Biochemist: What surface does this 93-residue minibinder cover on PhoB, the bacterial phosphate regulon transcriptional regulator?

The target sequence: MNKRILIIEDEEQIALLLKDYLSQAGFEAHMHGTGKGALETVEKISPDAVILDIMLPEVDGLDICRGIRKKSALPIIMLTAKVEEIDRLIGLELGADDYICKPFSPREVVARLKAVLRRTSPEKPVQSISIGSLTIYPELYKVSAGGEDIVLTRSEFMLLLTMAKHPGVVYSRSDLISSVHGYEFEGYERTVDSHIKNLRKKLSEFVNDNIIHTIYGVGYKIEV

The starting binder: EPQKFDIYLKKDGDSLIVLIKMPNGKWARVEFPVAVDDPEKVRVKVWASPTPGGYTKFTIRLEDDNGVIDFVAFVFEKDLIQPDLKDFVRARQ

The two are predicted to dock like this:
């Protein structure tokens, strides 16, 4: 029996694109094209997960997320327009299982959905990078410590992944922005230090050692 | 079904910069983490939907000899630019 996925997205072209990729991946995809009636549709469809665009007209996507979470632990993946919105959304503790910043690839959405729904081992090997006590899954946009998933924004994840691929290499702020900014506006340099700070804080909840080192006047590196 | 735009591409390391000329004469800039061999061989299909929220939702399909990659992007009107097209190539659609 195929897992049922509800897509809440007002732009039909985006919803159809996501539906196509989900169907190819073996999911039963359902579309809801507005914020109005979304909670009723969740009840009617009883999906196994929801993909929710936060950027909906008329109805705040955050209210939909809260409404779902009030009644269930149903997996929710949020789509947002800006990376800095992800940090704010995590601070609001909305209870979403993952956040994906636009621009995004539908393959990324499917990969993250599979990770959220995983109840058994993956059917095929997933590439991973071990650094200290962390395991990073590049294709899933996921990182774990001791079997527990660590919730990172896309920017935080990309910063971690970039440094983890080449331990000991010092990356300037410009280097790090290039690794993250494939999707974002040029003002992003000013937020690298903020993302590193938040990344360090999140990792510290799961591991004892600070593996991210500041090289003053130069940039950042990962070293175990 | 794809919409016609003036579209320019530039390879930047492991990334592809896509410039799309909007009706008001300003340009949307989107950068994708995709390695392409030759930007001149990349065909770009674009679907654009302006929104009341002051941004445009894009679906962008990149096609070359290696296959098809789809992206979804949002670009706010306030973030539109006037780029320097130096080292960019015109995309096929």
């Amino acid at each position: 029996m195929n897992k049922r996925i509800l897509i809440i997205e007002d732009e039909e072209q985006i919803a159809l694109l996501l539906k196509d990729y989900l169907s190819q991946a073996g999911f039963e995809a359902h579309m809801h094209g507005t914020g109005k009636g979304a909670l009723e549709t969740v009840e009617k469809i009883s999906p196994d997960a929801v993909i929710l665009d936060i950027m909906l007209p008329e109805v705040d996507g955050l209210d939909i997320c809260r409404g779902i979470r009030k009644k269930s632990a149903l997996p929710i993946i949020m789509l947002t327009a800006k990376v800095e919105e992800i940090d704010r959304l995590i601070g609001l503790e909305l209870g979403a299982d993952d956040y994906i910043c636009k621009p995004f690839s539908p393959r990324e959405v499917v990969a993250r959905l599979k990770a959220v729904l995983r109840r058994t081992s993956p059917e095929k090997p997933v590439q991973s990078i071990s650094i200290g006590s962390l395991t990073i899954y590049p294709e899933l946009y996921k990182v774990s410590a001791g079997g527990e998933d660590i919730v990172l924004t896309r920017s935080e994840f990309m910063l971690l992944l970039t440094m983890a691929k080449h331990p000991g290499v010092v990356y300037s702020r410009s280097d790090l922005i290039s690794s993250v900014h494939g999707y974002e506006f040029e003002g992003y340099e000013r937020t690298v230090d903020s993302h590193i700070k938040n990344l360090r804080k999140k990792l510290s909840e799961f591991v004892n050692d600070n593996i991210i080192h500041t090289i003053y006047g130069v940039g950042y590196k990962i070293e175990v | 079904e794809p919409q016609k735009f003036d579209i320019y591409l530039k390879k930047d390391g492991d990334s592809l910069i896509v410039l799309i000329k909007m009706p008001n004469g300003k340009w949307a800039r989107v950068e994708f983490p995709v390695a392409v061999d030759d930007p001149e061989k990349v065909r770009v299909k674009v679907w654009a939907s302006p929104t009341p929220g002051g941004y445009t939702k894009f679906t962008i399909r990149l096609e070359d000899d290696n296959g098809v990659i789809d992206f979804v992007a949002f670009v706010f009107e306030k973030d539109l630019i006037q780029p320097d097209l130096k080292d960019f190539v015109r995309a096929r659609q």

Structural biologist: It covers an acidic cluster of target E9, D10, E11 and D53, a helix bearing Q13, I14, L17 and Y21, and loops around M55, K82 and K102 through P106. Every structure and binding outcome here comes from computation rather than measurement.

Biochemist: Would D79K leave the binder holding the target any differently from the start?

Structural biologist: Yes, more weakly, by prediction. Binder D79 sits in a loop without a steady target contact, and the lysine variant cannot be placed reliably. The edit reverses a charge, but the contacts don't explain the loss.

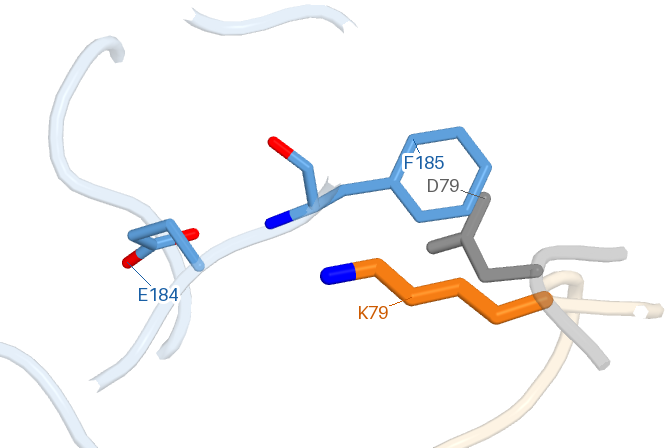
D79K is overlaid on the earlier pose near target E184 and F185, with the old side chain gray, the new one orange and target residues blue. Only one of the repeated predictions is pictured each time, with dashes for its possible hydrogen bonds; the text follows the consensus of the predictions, so the two can differ.

Biochemist: Any binding penalty from F71W?

Structural biologist: Yes, a predicted penalty. Binder F71, on strand 6, rests against target S105. Tryptophan's larger ring may fit poorly there, though the variant's pose is too uncertain to tell.

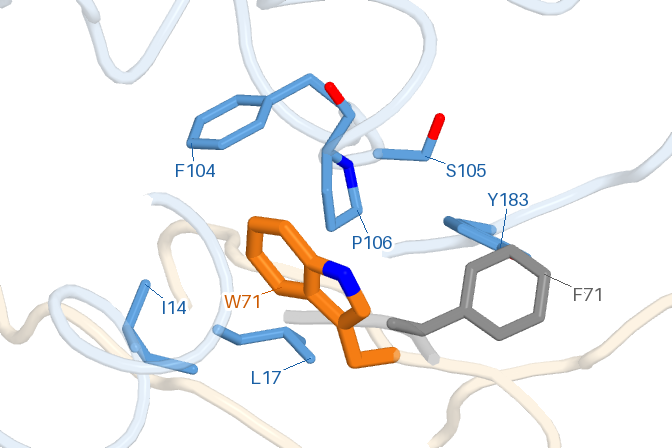
F71W is shown with target residues including F104, S105 and P106.

Biochemist: Could D79A cost the binder some of its grip?

Structural biologist: Yes, the modelled grip loosens, and no dependable pose emerges. Since alanine and lysine both fare worse, I infer that this binder loop benefits from its negative charge, even without a steady partner.

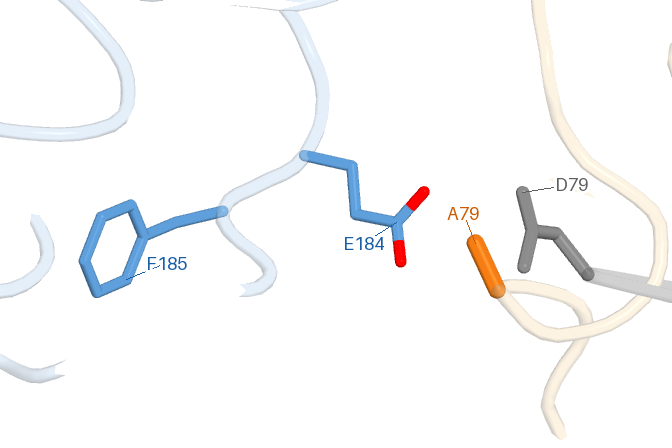
D79A is shown with target E184 and F185.

Biochemist: How would binding shift if the binder took on W47S?

Structural biologist: It is predicted to stay about level. Binder W47, on strand 4, lies against target Q13. The serine variant's placement is uncertain, but losing so large a ring with little effect suggests that contact contributes little. The start remains the running best.

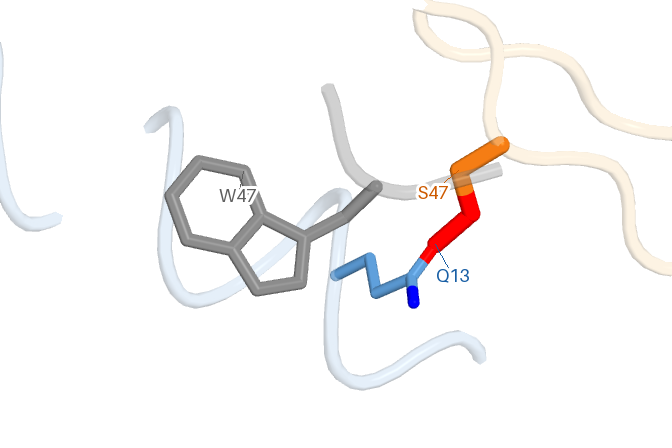
W47S is shown with target Q13.

Biochemist: Compare the E31W variant with the running best: which binds more tightly?

Structural biologist: The running best, in the predictions. Binder E31, on strand 3, only grazes target P103. Trading its charge for a bulky ring leaves no reliable pose, and that faint contact doesn't explain why.

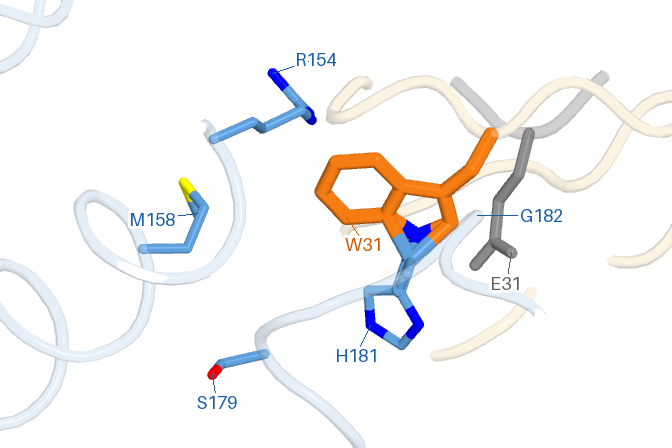
E31W is shown with target residues including R154, M158 and H181.

Biochemist: Would you classify D70P as affinity-enhancing, affinity-reducing or neutral?

Structural biologist: Affinity-reducing, as computed. Binder D70, on strand 6, nestles against target L17, Y21 and P106 and hydrogen bonds to that tyrosine. Proline cannot supply that side-chain bond and often distorts strands. Either could matter, but the variant's geometry is unresolved.

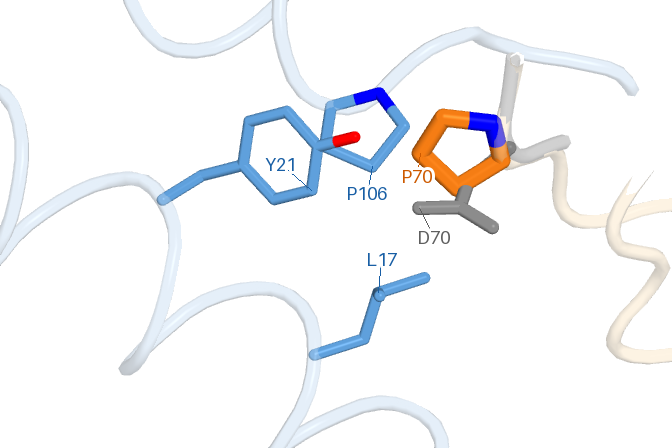
D70P is overlaid on the earlier pose beside target L17, Y21 and P106.

Biochemist: Would S49F make the binder bind any differently?

Structural biologist: Yes, more strongly by prediction, and it becomes the running best. Binder S49, on strand 4, touches and hydrogen bonds to target E11. Phenylalanine gives up the bond but lies against both target E11 and Q13, plausibly covering more of their side-chain carbons.

Elsewhere, binder T59 meets target L17, binder F71 meets target F104, and binder D70 gains a backbone hydrogen bond to target S105. Binder W47 leaves target Q13, and binder K57 no longer leans on target E11. The benefit may lie partly in this resettling.

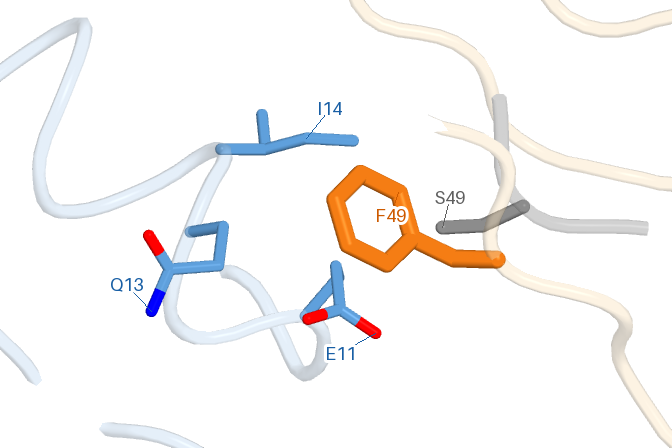
S49F is shown with target E11, Q13 and I14.

Biochemist: With S49F carried forward, any penalty from D70T?

Structural biologist: Yes, a large predicted penalty, with no trustworthy pose. Threonine generally suits strands and can hydrogen bond, but its branched shape and neutral hydroxyl may not reproduce aspartate's interaction with target Y21.

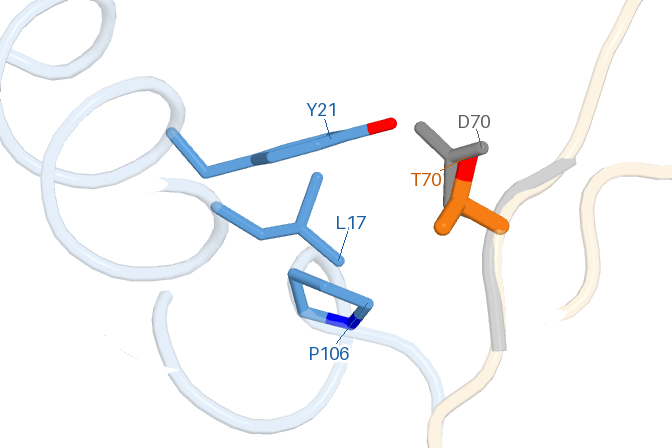
D70T is superimposed on the earlier pose with target L17, Y21 and P106.

Biochemist: Could D70L cost the binder some grip?

Structural biologist: Yes, the computed grip loosens greatly. Leucine might seem suited to target L17, Y21 and P106, but its side chain cannot hydrogen bond. With no clear pose, I can only infer that hydrophobic contact is no substitute for the carboxylate.

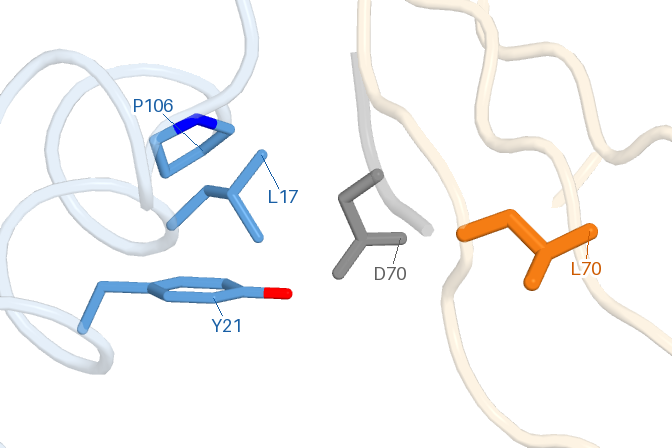
D70L is laid onto the earlier pose near target L17, Y21 and P106.

Biochemist: How would binding shift with D70W?

Structural biologist: It is expected to weaken sharply, again without a settled pose. Proline, threonine, leucine and tryptophan differ widely, yet all lose to aspartate. That suggests the spot beside target Y21 favors a compact, charged hydrogen-bond acceptor. The running best keeps D70.

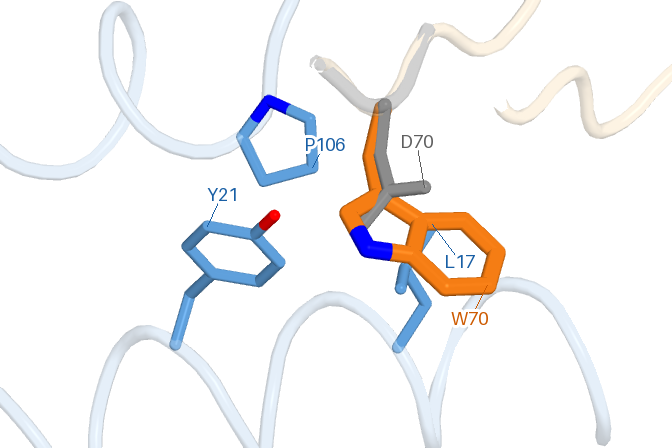
D70W is overlaid on the earlier pose with target L17, Y21 and P106.

Biochemist: Compare the F74T variant with the running best: which holds the target more tightly?

Structural biologist: The F74T variant, by a wide predicted margin, so this edit joins S49F. Binder F74, on strand 6, contacts target M55, A81 and K102. Threonine instead hydrogen bonds to target K102, and the pose shifts.

Binder K57 gains a hydrogen bond to the backbone of target M55, and binder T59 reaches target I14. Binder P33 loses contact with target Y183, as does binder V72 with target K102. A small polar side chain may suit that lysine better and let the binder seat more favorably.

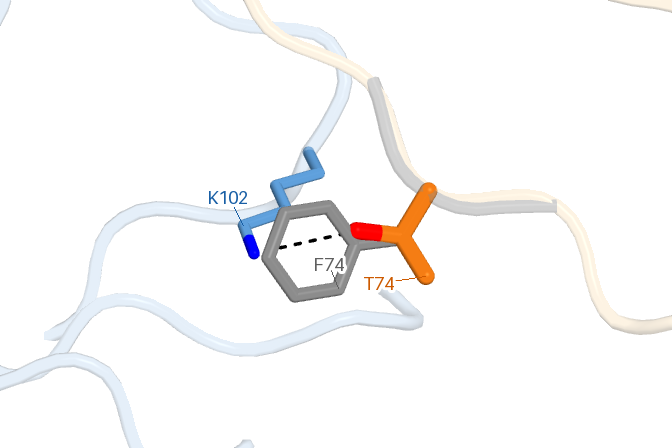
F74T is shown with target K102, the old binder laid onto the new pose.

Biochemist: Is T51K affinity-enhancing, affinity-reducing or neutral?

Structural biologist: Affinity-enhancing in the model, so this step gives a new running best. Binder T51, on strand 4, has no consistent target partner. Lysine forms salt bridges with target D10 and E11 and lies along the latter. Its reach and positive charge probably let it engage acids that threonine cannot.

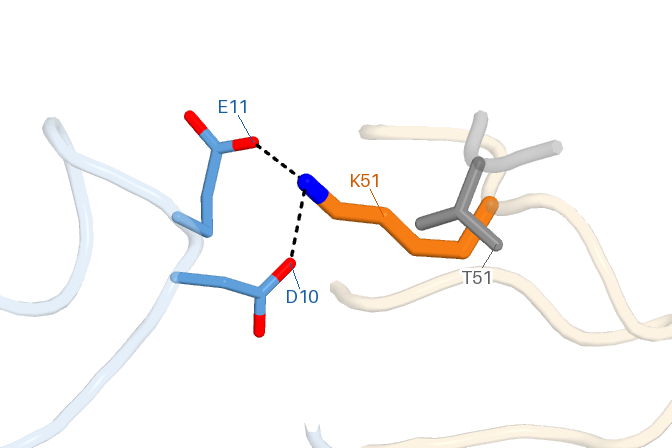
T51K is shown with target D10 and E11.

Biochemist: Would A73E leave binding any different from the running best?

Structural biologist: Yes, it is predicted to be far weaker. Binder A73, on strand 6, sits against target P103, and neighboring binder V72 shares a backbone-to-backbone hydrogen bond with target F104. A longer, charged side chain may disrupt that close fit, although the variant cannot be positioned with confidence.

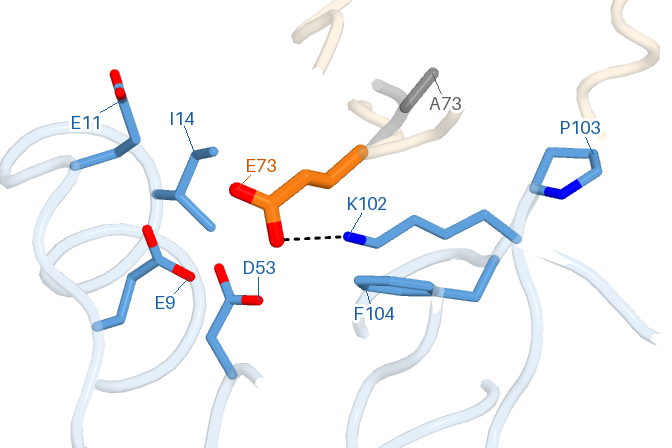
A73E is shown with target residues including K102, P103 and F104.

Biochemist: Any binding penalty from I69A?

Structural biologist: Essentially none predicted, and no bonus either. Neither side chain at this strand 6 position steadily touches the target. The pose shifts, binder D70 loses its backbone bond to target S105, and binder F71 parts from target F104, so those contacts seem dispensable here. The edit isn't carried forward.

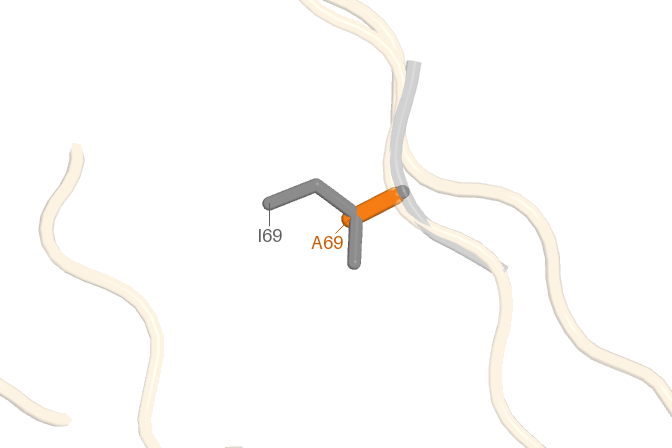
I69A is shown with the old binder laid onto the new pose and no target residue close enough to draw.

Biochemist: Could K51N cost the binder some of its hold?

Structural biologist: Yes, the predicted hold loosens, so the lysine stays. Binder K51 forms salt bridges with target D10 and E11, whereas the shorter, neutral asparagine merely brushes target D10. Together with threonine's showing, this suggests that polarity alone is not enough here.

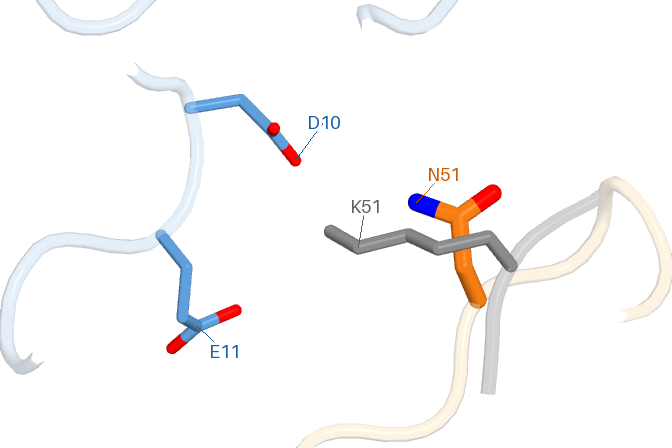
K51N is shown with target D10 and E11.

Biochemist: Which design is best overall?

Structural biologist: S49F+T51K+F74T, which is predicted to bind far better than the start and has a confidently modelled interface.

Its sequence: EPQKFDIYLKKDGDSLIVLIKMPNGKWARVEFPVAVDDPEKVRVKVWAFPKPGGYTKFTIRLEDDNGVIDFVATVFEKDLIQPDLKDFVRARQ

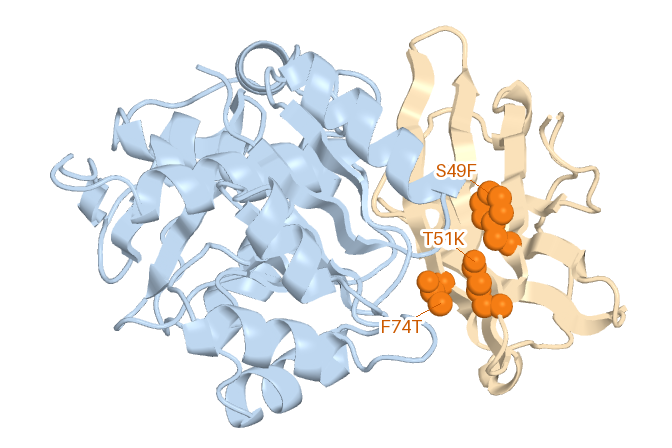
The whole final complex shows the target in pale blue, the binder in pale orange and the S49F+T51K+F74T side chains as orange spheres.

Biochemist: So what does this target want from a binder?

Structural biologist: The predictions favor long, positive side chains facing its acidic cluster: binder K51 against target D10 and E11, and binder K57 against target E9, D10 and D53. Beside them, they favor aromatic binder F49 over target E11 and Q13.

Along binder strand 6, they favor aspartate at 70 by target Y21, phenylalanine over tryptophan at 71, little alanine at 73 against target P103, and small, polar threonine at 74 by target K102. Binder V72 pairs with the backbone of target F104, binder V30 and F32 cover target P103, and binder Y55 and F76 cover target M55. Those roles, like that of binder K57, rest on modelled contacts alone.

The predictions argue against replacing binder D70, putting a long acid at binder position 73, or using a short neutral residue at binder position 51. They also favor keeping binder D79 acidic; in the final model it forms a salt bridge with target K82.